An arginine stands on one strand of this target, a DUF2835 domain-containing protein from Halomonas, offering both a positive charge and a long stalk to lean against. Just beyond it, a loop presents a valine and an aspartate. The binder was a nanobody, numbered here sequentially along its chain. All structures and binding effects below are model predictions, not experimental findings.

Target: MHSIDVILHLSVTECLAYYEGRYDNVRARSVDGRWVVFPAHAVQRVVGHEGVHGVFRITFTDQGRFHHIVPLNRY

Starting nanobody: QVQLVESGGGLVQPGGRLRLSCAASGFTSTILAMQWYRQSPGTERELVAAITSNGGYTDYGDSVKGRFTISRDNAKTTVYLEMNSLKPEDTATYYCSAFDDDRDYWGRGTQVTVSS

Folding the sequences together gives this model.
């Protein structure tokens, strides 16, 4: 298992586009500035009333598959 | 336009302290995070510390945890790196960086040398 901490800043409209299946993946910046791609269904696990805003820890398997997402710092 | 200007580098003895500053100006976009990186000749650039603009979430490279502290001022225009218990292996050029949703921005760097 490997983790990376990403910054998400997604509006309700952007979250709806993912929820409706318009895009399979999300591209976000890690706290250390790397670009990270993960499945759009992960957004649904952390979406709030005003979209997704904060720092989230994403865990990948050793093979690079998405495993889990948890909030670390919502704003 | 966009500028990141580092200061506070210098020569210090092992076990010493330094405080680096990075003044940011000219940004018209929302900056998501700011970082300190370092690089010695013949090595890859490595993350030292990062701080997010919202929420103030911090992260550190393994080799500096417990010794270095990143912080920023209330106006979010200057980022600091407090370096304690400095070691010869901390000798490097230290770069301030920042990113938004599109681009990375880099300072020119400041030299830190830890030597007797």
């Amino acid at each position: 298992m490997h983790s990376i901490d990403v910054i998400l800043h997604l509006s309700v409209t952007e979250c709806l586009a993912y929820y409706e299946g318009r895009y399979d993946n999300v591209r976000a910046r890690s706290v250390d500035g790397r670009w990270v791609v993960f499945p759009a269904h992960a957004v649904q696990r952390v979406v709030g009333h005003e979209g997704v805003h904060g720092v989230f820890r994403i865990t990948f398997t050793d093979q690079g598959r998405f495993h889990h997402i948890v909030p670390l710092n919502r704003y | 336009q966009v500028q990141l200007v580092e200061s506070g580098g210098g020569l210090v003895q092992p076990g010493g302290r330094l405080r680096l500053s990075c003044a940011a100006s000219g940004f018209t976009s929302t900056i998501l995070a700011m970082q300190w990186y370092r690089q010695s000749p013949g090595t890859e650039r490595e993350l030292v510390a990062a701080i997010t603009s919202n929420g103030g979430y911090t992260d550190y490279g393994d080799s500096v945890k417990g010794r270095f502290t990143i912080s920023r001022d209330n106006a979010k225009t200057t980022v600091y790196l407090e370096m304690n218990s400095l070691k010869p292996e901390d000798t490097a050029t230290y770069y301030c960086s920042a990113f938004d949703d599109d681009r990375d921005y880099w300072g020119r760097g400041t030299q830190v040398t830890v030597s007797s």

At the start, the binder's CDR3 gathered around target Arg29, with Asp104 forming a salt bridge. CDR2 covered target Ile7, Val31 and their neighbours, while framework Tyr37 and Leu47 met target Asp32. Each round of swaps was made on the working design, the best up to that point.

## Design 1: Tyr57 and Phe99

First came p.Tyr57Pro/p.Phe99Leu. Predicted affinity worsened sharply. Binder Tyr57 had hydrogen-bonded to target Asp5 and rested against target Val31, Val55, Leu72 and Asn73, while Phe99 lay over target Ile7, Arg29, Val31 and Gly33. The variant could not be placed reliably. Proline lacks tyrosine's reach and hydroxyl, a likely cost, though either swap could have contributed.

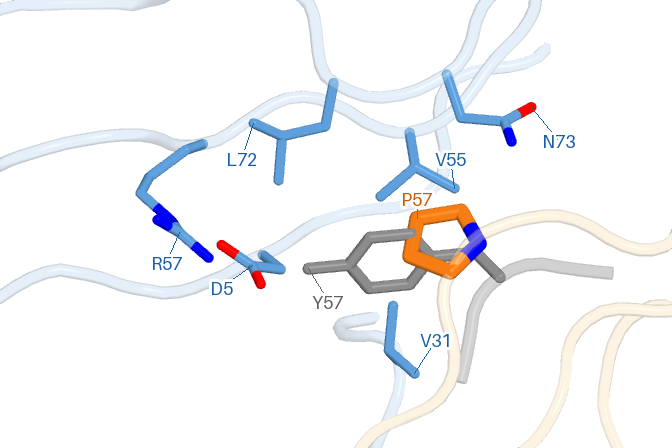
The p.Tyr57Pro swap overlaid on the earlier pose near target Asp5, Val31, Val55 and Leu72, with the old side chain gray, the new one orange and target residues blue. The close-ups each come from a single predicted structure, whose polar contacts are dashed; the text goes by what most predictions agree on, which may be fewer bonds.

## Design 2: Asp100

With p.Asp100Lys in the binder, affinity was predicted to fall steeply. Asp100 had hydrogen-bonded to target Arg29 through backbone, and no dependable pose emerged with lysine. A positive charge near that arginine may be unwelcome, or the aspartate may have helped shape CDR3.

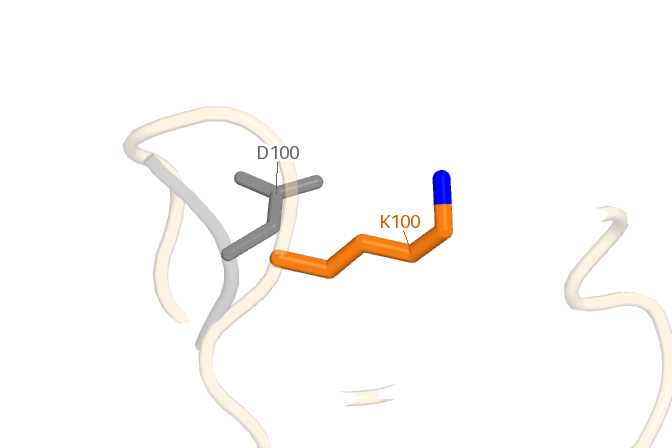
The p.Asp100Lys swap overlaid on the earlier pose, with no target residue close enough to draw.

## Design 3: Gly55, Tyr57 and Asp101

Relative to the working design, p.Gly55Tyr/p.Tyr57Ile/p.Asp101Thr greatly weakened the predicted association. Binder Gly55 had only grazed target Asn73, as Asp101 had target Trp35. The new binding mode was uncertain, but losing Tyr57 is a natural suspect, since isoleucine cannot hydrogen-bond to target Asp5 with its side chain.

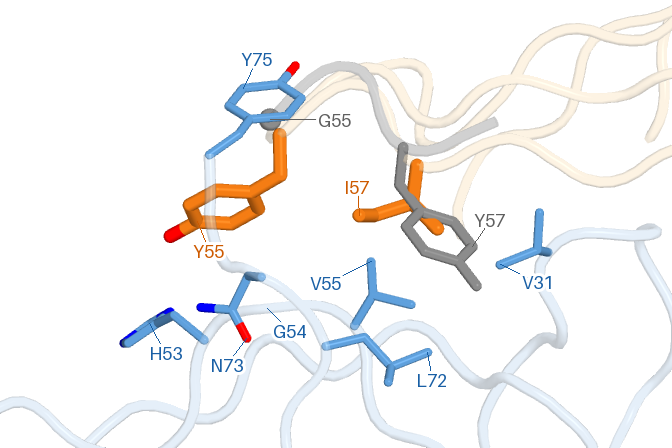
The p.Tyr57Ile and p.Gly55Tyr swaps near target Val31, Val55, Leu72, Asn73 and Tyr75.

## Design 4: Asp100

Applied to this binder, p.Asp100Ser yielded looser predicted binding, a clear drop though milder than with lysine. No trustworthy pose showed whether the backbone bond to target Arg29 survived. Serine is neutral, so repulsion alone cannot explain this position; aspartate's own charge or influence on the loop probably mattered.

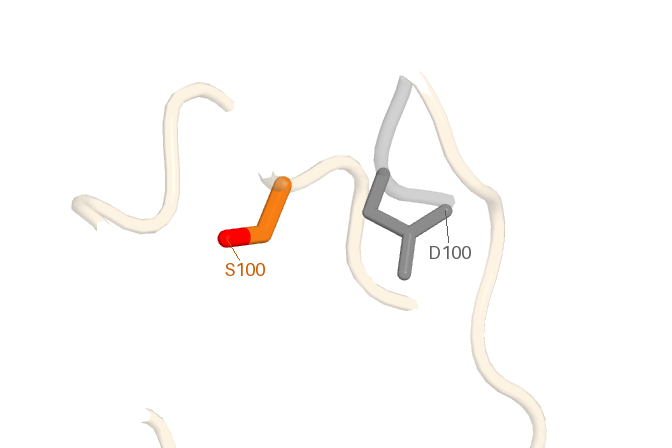
The p.Asp100Ser swap, with no target residue near enough to show.

## Design 5: Gly55, Tyr57 and Arg103

The modelled interface after p.Gly55Ser/p.Tyr57Met/p.Arg103Ile was much less stable, with no convincing arrangement of the two proteins. Binder Gly55 and Arg103 had been marginal contacts, at target Asn73 and Arg29 respectively. Methionine is greasy but has neither tyrosine's flat ring nor its hydroxyl. Suspicion again fell on position 57, though that swap was not isolated.

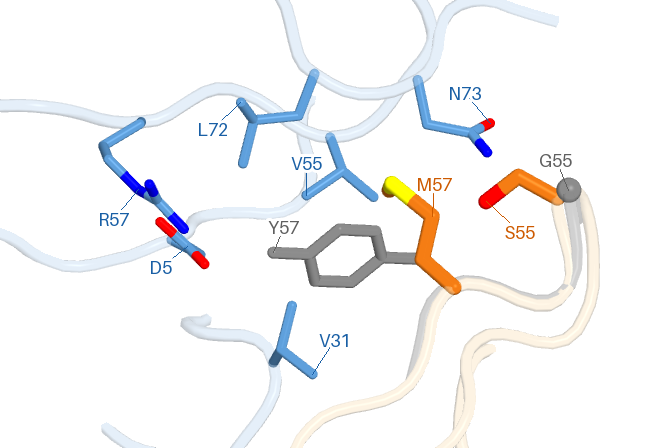
The p.Tyr57Met and p.Gly55Ser swaps overlaid on the earlier pose near target Asp5, Val31, Val55 and Asn73.

## Design 6: Ala50 and Asp101

Let's talk about p.Ala50Trp/p.Asp101Met. It left predicted binding about the same. Binder Trp50 kept alanine's contact with target Val31 and added Asp32, while Met101 settled against target Ala28, Arg29 and Trp35. Binder Leu32 also reached target Arg29, and Asn54 bonded to target Asn73.

However, binder Tyr37 lost its hydrogen bond to the target Asp32 backbone, Thr52 left target Val31, and Tyr57 left target Leu72. Gains and losses seemingly cancelled, and the starting nanobody remained the working design.

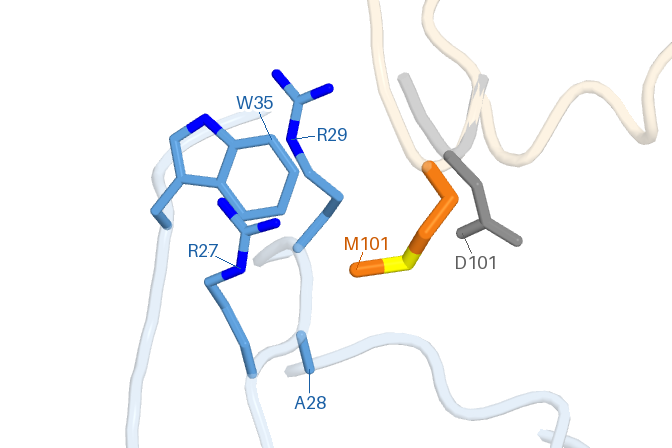
The p.Asp101Met swap beside target Arg27, Ala28, Arg29 and Trp35.

## Design 7: Asp100, Asp101 and Arg103

Next was p.Asp100Thr/p.Asp101Glu/p.Arg103Lys. Computed affinity dropped a long way, and the complex could not be modelled with confidence. The swaps at binder positions 101 and 103 preserved charge at glancing contacts with target Trp35 and Arg29. Given the earlier single swaps, removing Asp100 seems the likeliest cause.

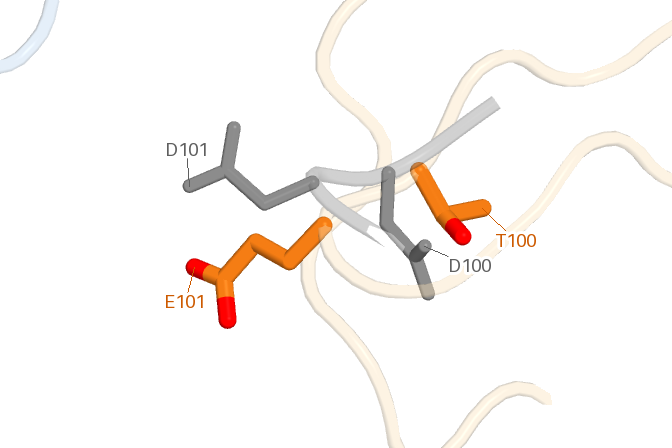
The p.Asp101Glu and p.Asp100Thr swaps overlaid on the earlier pose, with no target residue within drawing range.

## Design 8: Phe99

With p.Phe99Val in the binder, affinity was predicted to rise steeply. Valine gave up the ring's contacts with target Ile7 and Val31 but stayed against target Arg29 and Gly33. Meanwhile, binder Leu32 came to rest on target Arg29, and Arg103 gained a backbone hydrogen bond to it. A compact side chain may have let the surrounding loops close in. This became the working design.

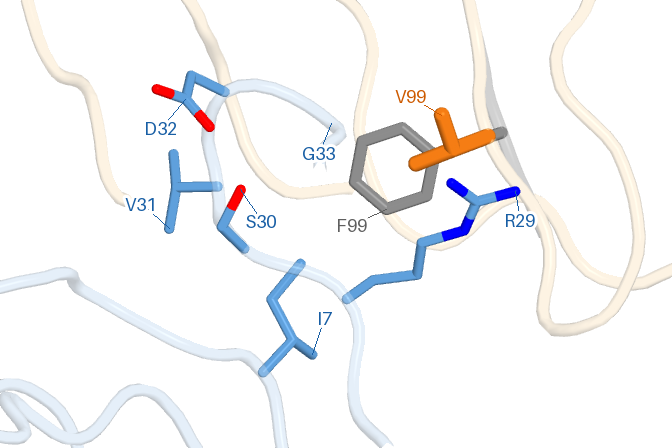
The p.Phe99Val swap among target Ile7, Arg29, Val31 and Gly33.

## Design 9: Arg103 and Asp104

Compared with the new working design, p.Arg103Asn/p.Asp104Ser severely weakened the modelled association. Both binder residues had held target Arg29, Arg103 by a backbone bond and Asp104 by a salt bridge. No reliable pose remained. Serine cannot supply the bridge's negative charge, which plausibly explains much of the loss.

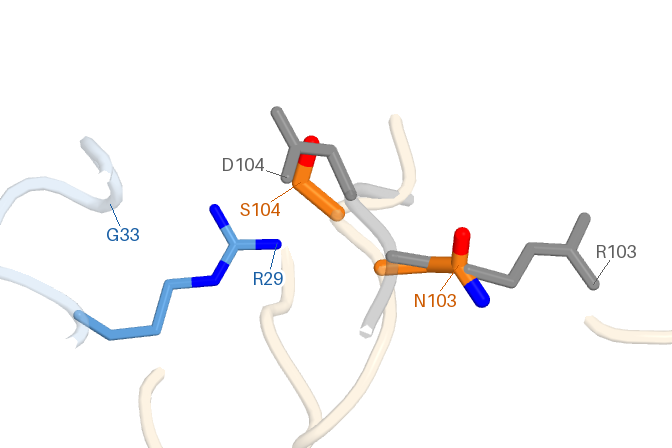
The p.Asp104Ser and p.Arg103Asn swaps overlaid on the earlier pose beside target Arg29 and Gly33.

## Design 10: Asn54 and Asp102

Applied together, p.Asn54Phe/p.Asp102Arg yielded a tighter predicted binder. Binder Asn54 had touched target Tyr75, and phenylalanine reached target His9 as well, a sensible match between aromatic rings. Arg102 only skimmed target Arg29 and Trp35, as the aspartate had. The contacts point to Phe54, but the swaps were not separated, and both were carried forward.

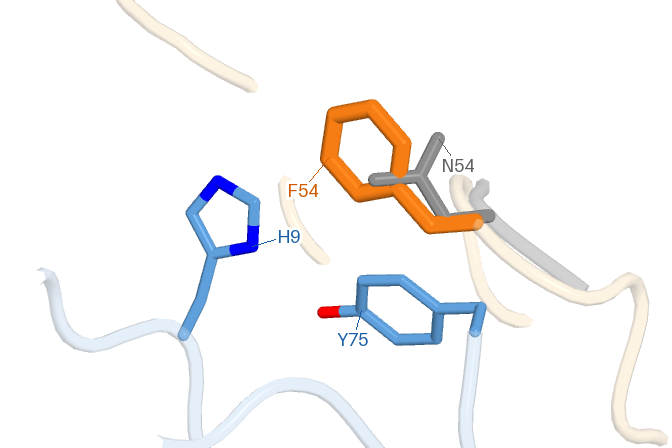
The p.Asn54Phe swap next to target His9 and Tyr75.

## Design 11: Gln35 and Asp104

After p.Gln35Met/p.Asp104Leu, the interface was predicted to be far less stable. Binder Gln35, in CDR1, had hydrogen-bonded to the target Val31 backbone and leaned on target Asp32, while Asp104 paired with target Arg29. The variant's placement was uncertain, but greasy side chains can replace neither polar link, so either swap may have hurt.

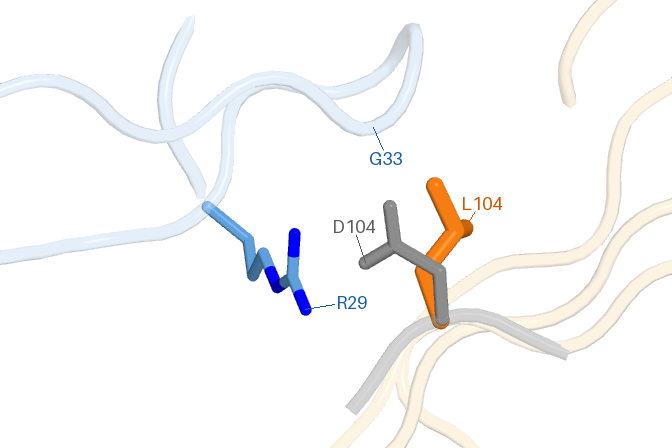
The p.Asp104Leu swap overlaid on the earlier pose near target Arg29 and Gly33.

## Design 12: Ala33 and Arg103

Consider p.Ala33Leu/p.Arg103Glu. It hurt predicted binding badly. Binder Leu33 pressed against target Ile7 and Val31, which alanine had only brushed, while Glu103 lost the backbone bond to target Arg29. Binder Leu32 slipped off target Arg29, Thr52 left target Val31, and Gln35 traded its snug fit against target Asp32 for a bond to that residue's backbone. The extra bulk may have displaced its neighbours.

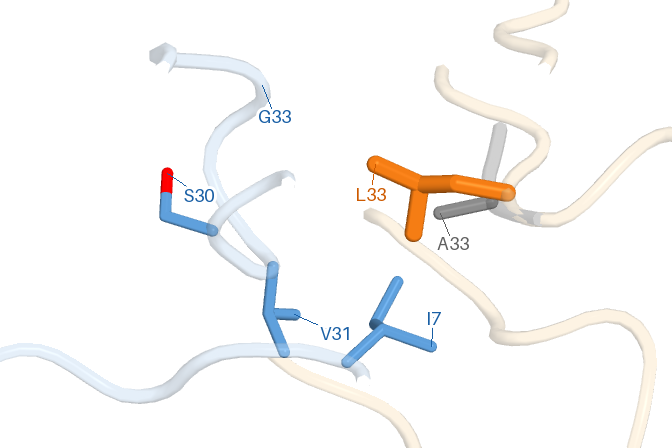
The p.Ala33Leu swap facing target Ile7, Ser30, Val31 and Gly33.

## Design 13: Asp100 and Arg102

Then came p.Asp100Gln/p.Arg102Met. Predicted affinity declined heavily, and no credible pose was found. Binder Arg102 had made only faint contact with target Arg29 and Trp35. Losing Asp100, with its backbone link to that arginine, fits the earlier pattern, although Met102 may share the blame.

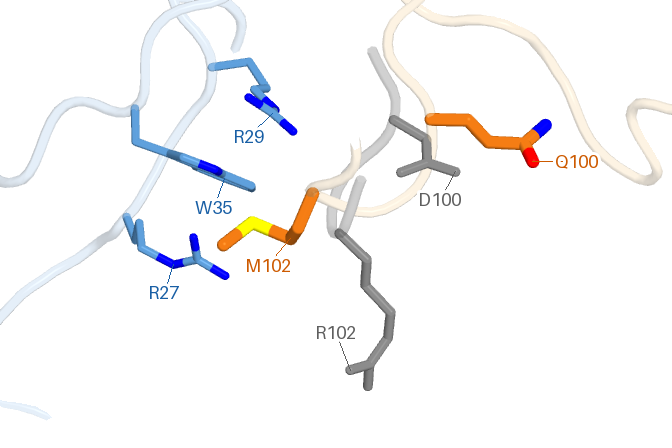
The p.Arg102Met and p.Asp100Gln swaps overlaid on the earlier pose near target Arg27, Arg29 and Trp35.

## Design 14: Phe54 and Arg103

Once the binder carried p.Phe54Arg/p.Arg103Tyr, its expected affinity fell a long way. Binder Tyr103 kept the backbone bond to target Arg29, whereas Arg54 stayed on target Tyr75 but lost His9. A flexible, charged chain probably suits those rings less well than phenylalanine, though that visible change may not explain so large a drop.

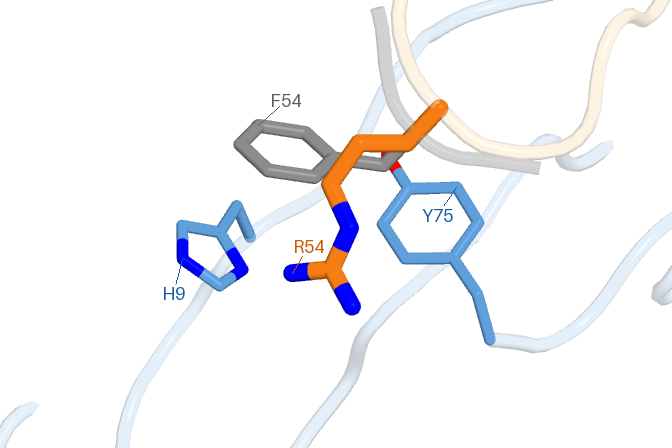
The p.Phe54Arg swap beside target His9 and Tyr75.

## Design 15: Ser29, Thr52 and Arg103

Relative to the working design, p.Ser29Arg/p.Thr52Val/p.Arg103Asp strengthened the predicted association. Binder position 29 made no lasting target contact before or after. Val52, exchanging threonine's hydroxyl for a methyl, kept target Ile7 and Val31 and added Val55, a good match for this greasy patch.

Binder Asp103 retained the backbone bond to target Arg29 and may have complemented its charge, although glutamate here had been part of a losing pair. Binder Asp59 also ended up near the like-charged target Asp5. No swap can take sole credit, and all three joined the working design.

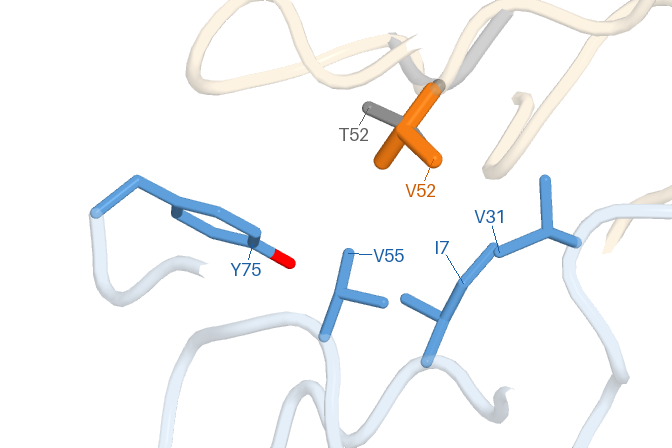
The p.Thr52Val swap among target Ile7, Val31, Val55 and Tyr75.

## Design 16: Ala33 and Val52

Introducing p.Ala33Ile/p.Val52Met yielded a much looser predicted binder, with no settled pose. Binder Val52 had nestled against target Ile7, Val31 and Val55, and Ala33 had lightly touched the first two. Enlarging both probably overfilled the space they shared.

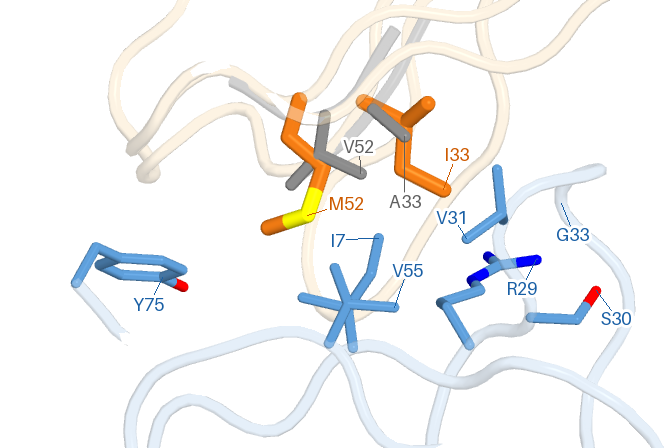
The p.Val52Met and p.Ala33Ile swaps around target Ile7, Val31 and Val55.

## Design 17: Val99

The interface after p.Val99Trp was computed to be much less stable. Tryptophan added target Ile7, Ser30 and Val31 to valine's contacts with Arg29 and Gly33. Yet binder Leu32 lost target Arg29 and Gln35 lost its fit against target Asp32, while Asp59 moved away from target Asp5. Like phenylalanine, the large ring touched more itself but apparently kept its neighbours from seating.

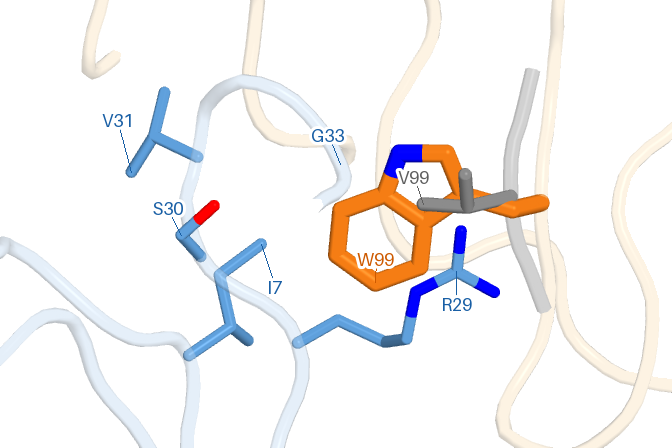
The p.Val99Trp swap against target Ile7, Arg29, Ser30, Val31 and Gly33.

## Design 18: Phe54 and Val99

Let's look at p.Phe54Arg/p.Val99Arg. It cut predicted binding sharply. Binder Arg54 again kept target Tyr75 and lost His9. Arg99 still met target Arg29 and Gly33, but set one positive charge beside another. Binder Leu32 also came away from target His9, and Gln35 no longer leaned on target Asp32. Repulsion and lost packing may both have contributed.

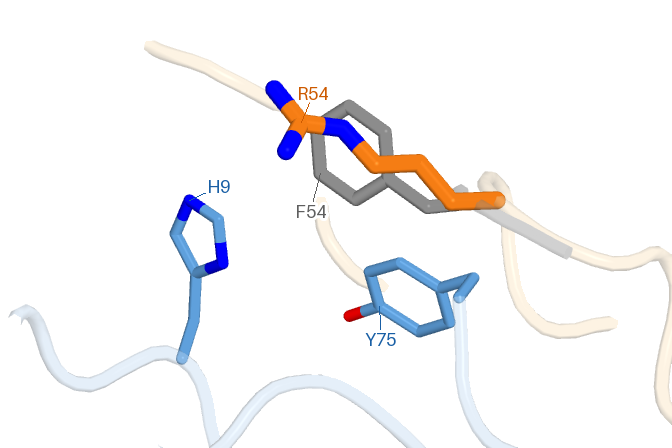
The p.Phe54Arg swap with target His9 and Tyr75.

## Design 19: Asp59

Next up was p.Asp59Met. Predicted affinity held about steady. Methionine removed the like-charge pairing with target Asp5 and lay against that residue and target Val31, while binder Leu32 gained target Ile7. The contacts do not explain why these apparent gains made little difference, and Asp59 was kept.

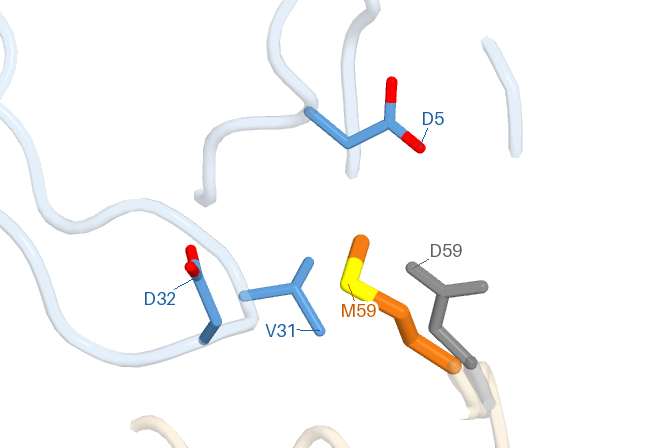
The p.Asp59Met swap near target Asp5, Val31 and Asp32.

## What the predictions favor

The best overall was design 15, carrying p.Ser29Arg/p.Thr52Val/p.Asn54Phe/p.Phe99Val/p.Asp102Arg/p.Arg103Asp. It had a confidently modelled interface and was predicted to bind far better than the start.

Final nanobody: QVQLVESGGGLVQPGGRLRLSCAASGFTRTILAMQWYRQSPGTERELVAAIVSFGGYTDYGDSVKGRFTISRDNAKTTVYLEMNSLKPEDTATYYCSAVDDRDDYWGRGTQVTVSS

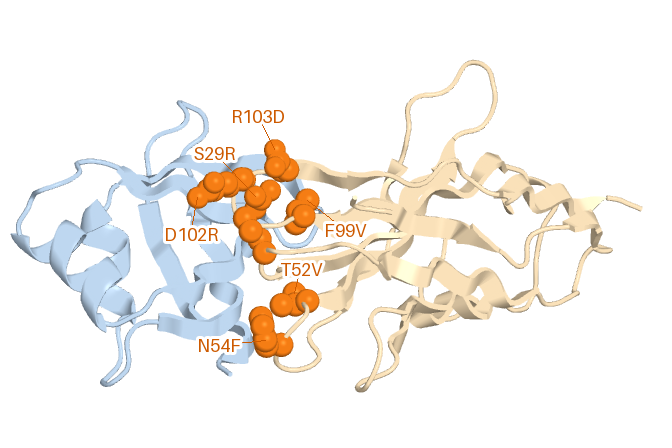
The whole final complex, with the target pale blue, the binder pale orange and the side chains that differ from the start as orange spheres.

Around target Arg29, the predictions favor binder Asp104 for the salt bridge, Asp100 and position 103 for backbone hydrogen bonds, and Leu32 alongside. Position 99 did best with compact valine, the clearest gain from a single swap.

On the greasy patch of target Ile7, Val31 and Val55, they favor modest binder side chains such as Ala33, Ala50 and Val52. Aromatics suited the flanks, with Phe54 against target His9 and Tyr75, and Tyr57 covering target Leu72 and Asn73 while bonding to Asp5. The backbone of target Val31 and Asp32 took polar partners, binder Gln35 and Tyr37. These preferences are less certain, since they rest on contacts and combined swaps.

The models argue against replacing binder Asp100 or putting a large ring at 99 and, more tentatively, against losing Tyr57 or Asp104, adding bulk at 33, or placing arginine at 54 or 99. This target appears to want side chains sized so that their neighbours can reach it too.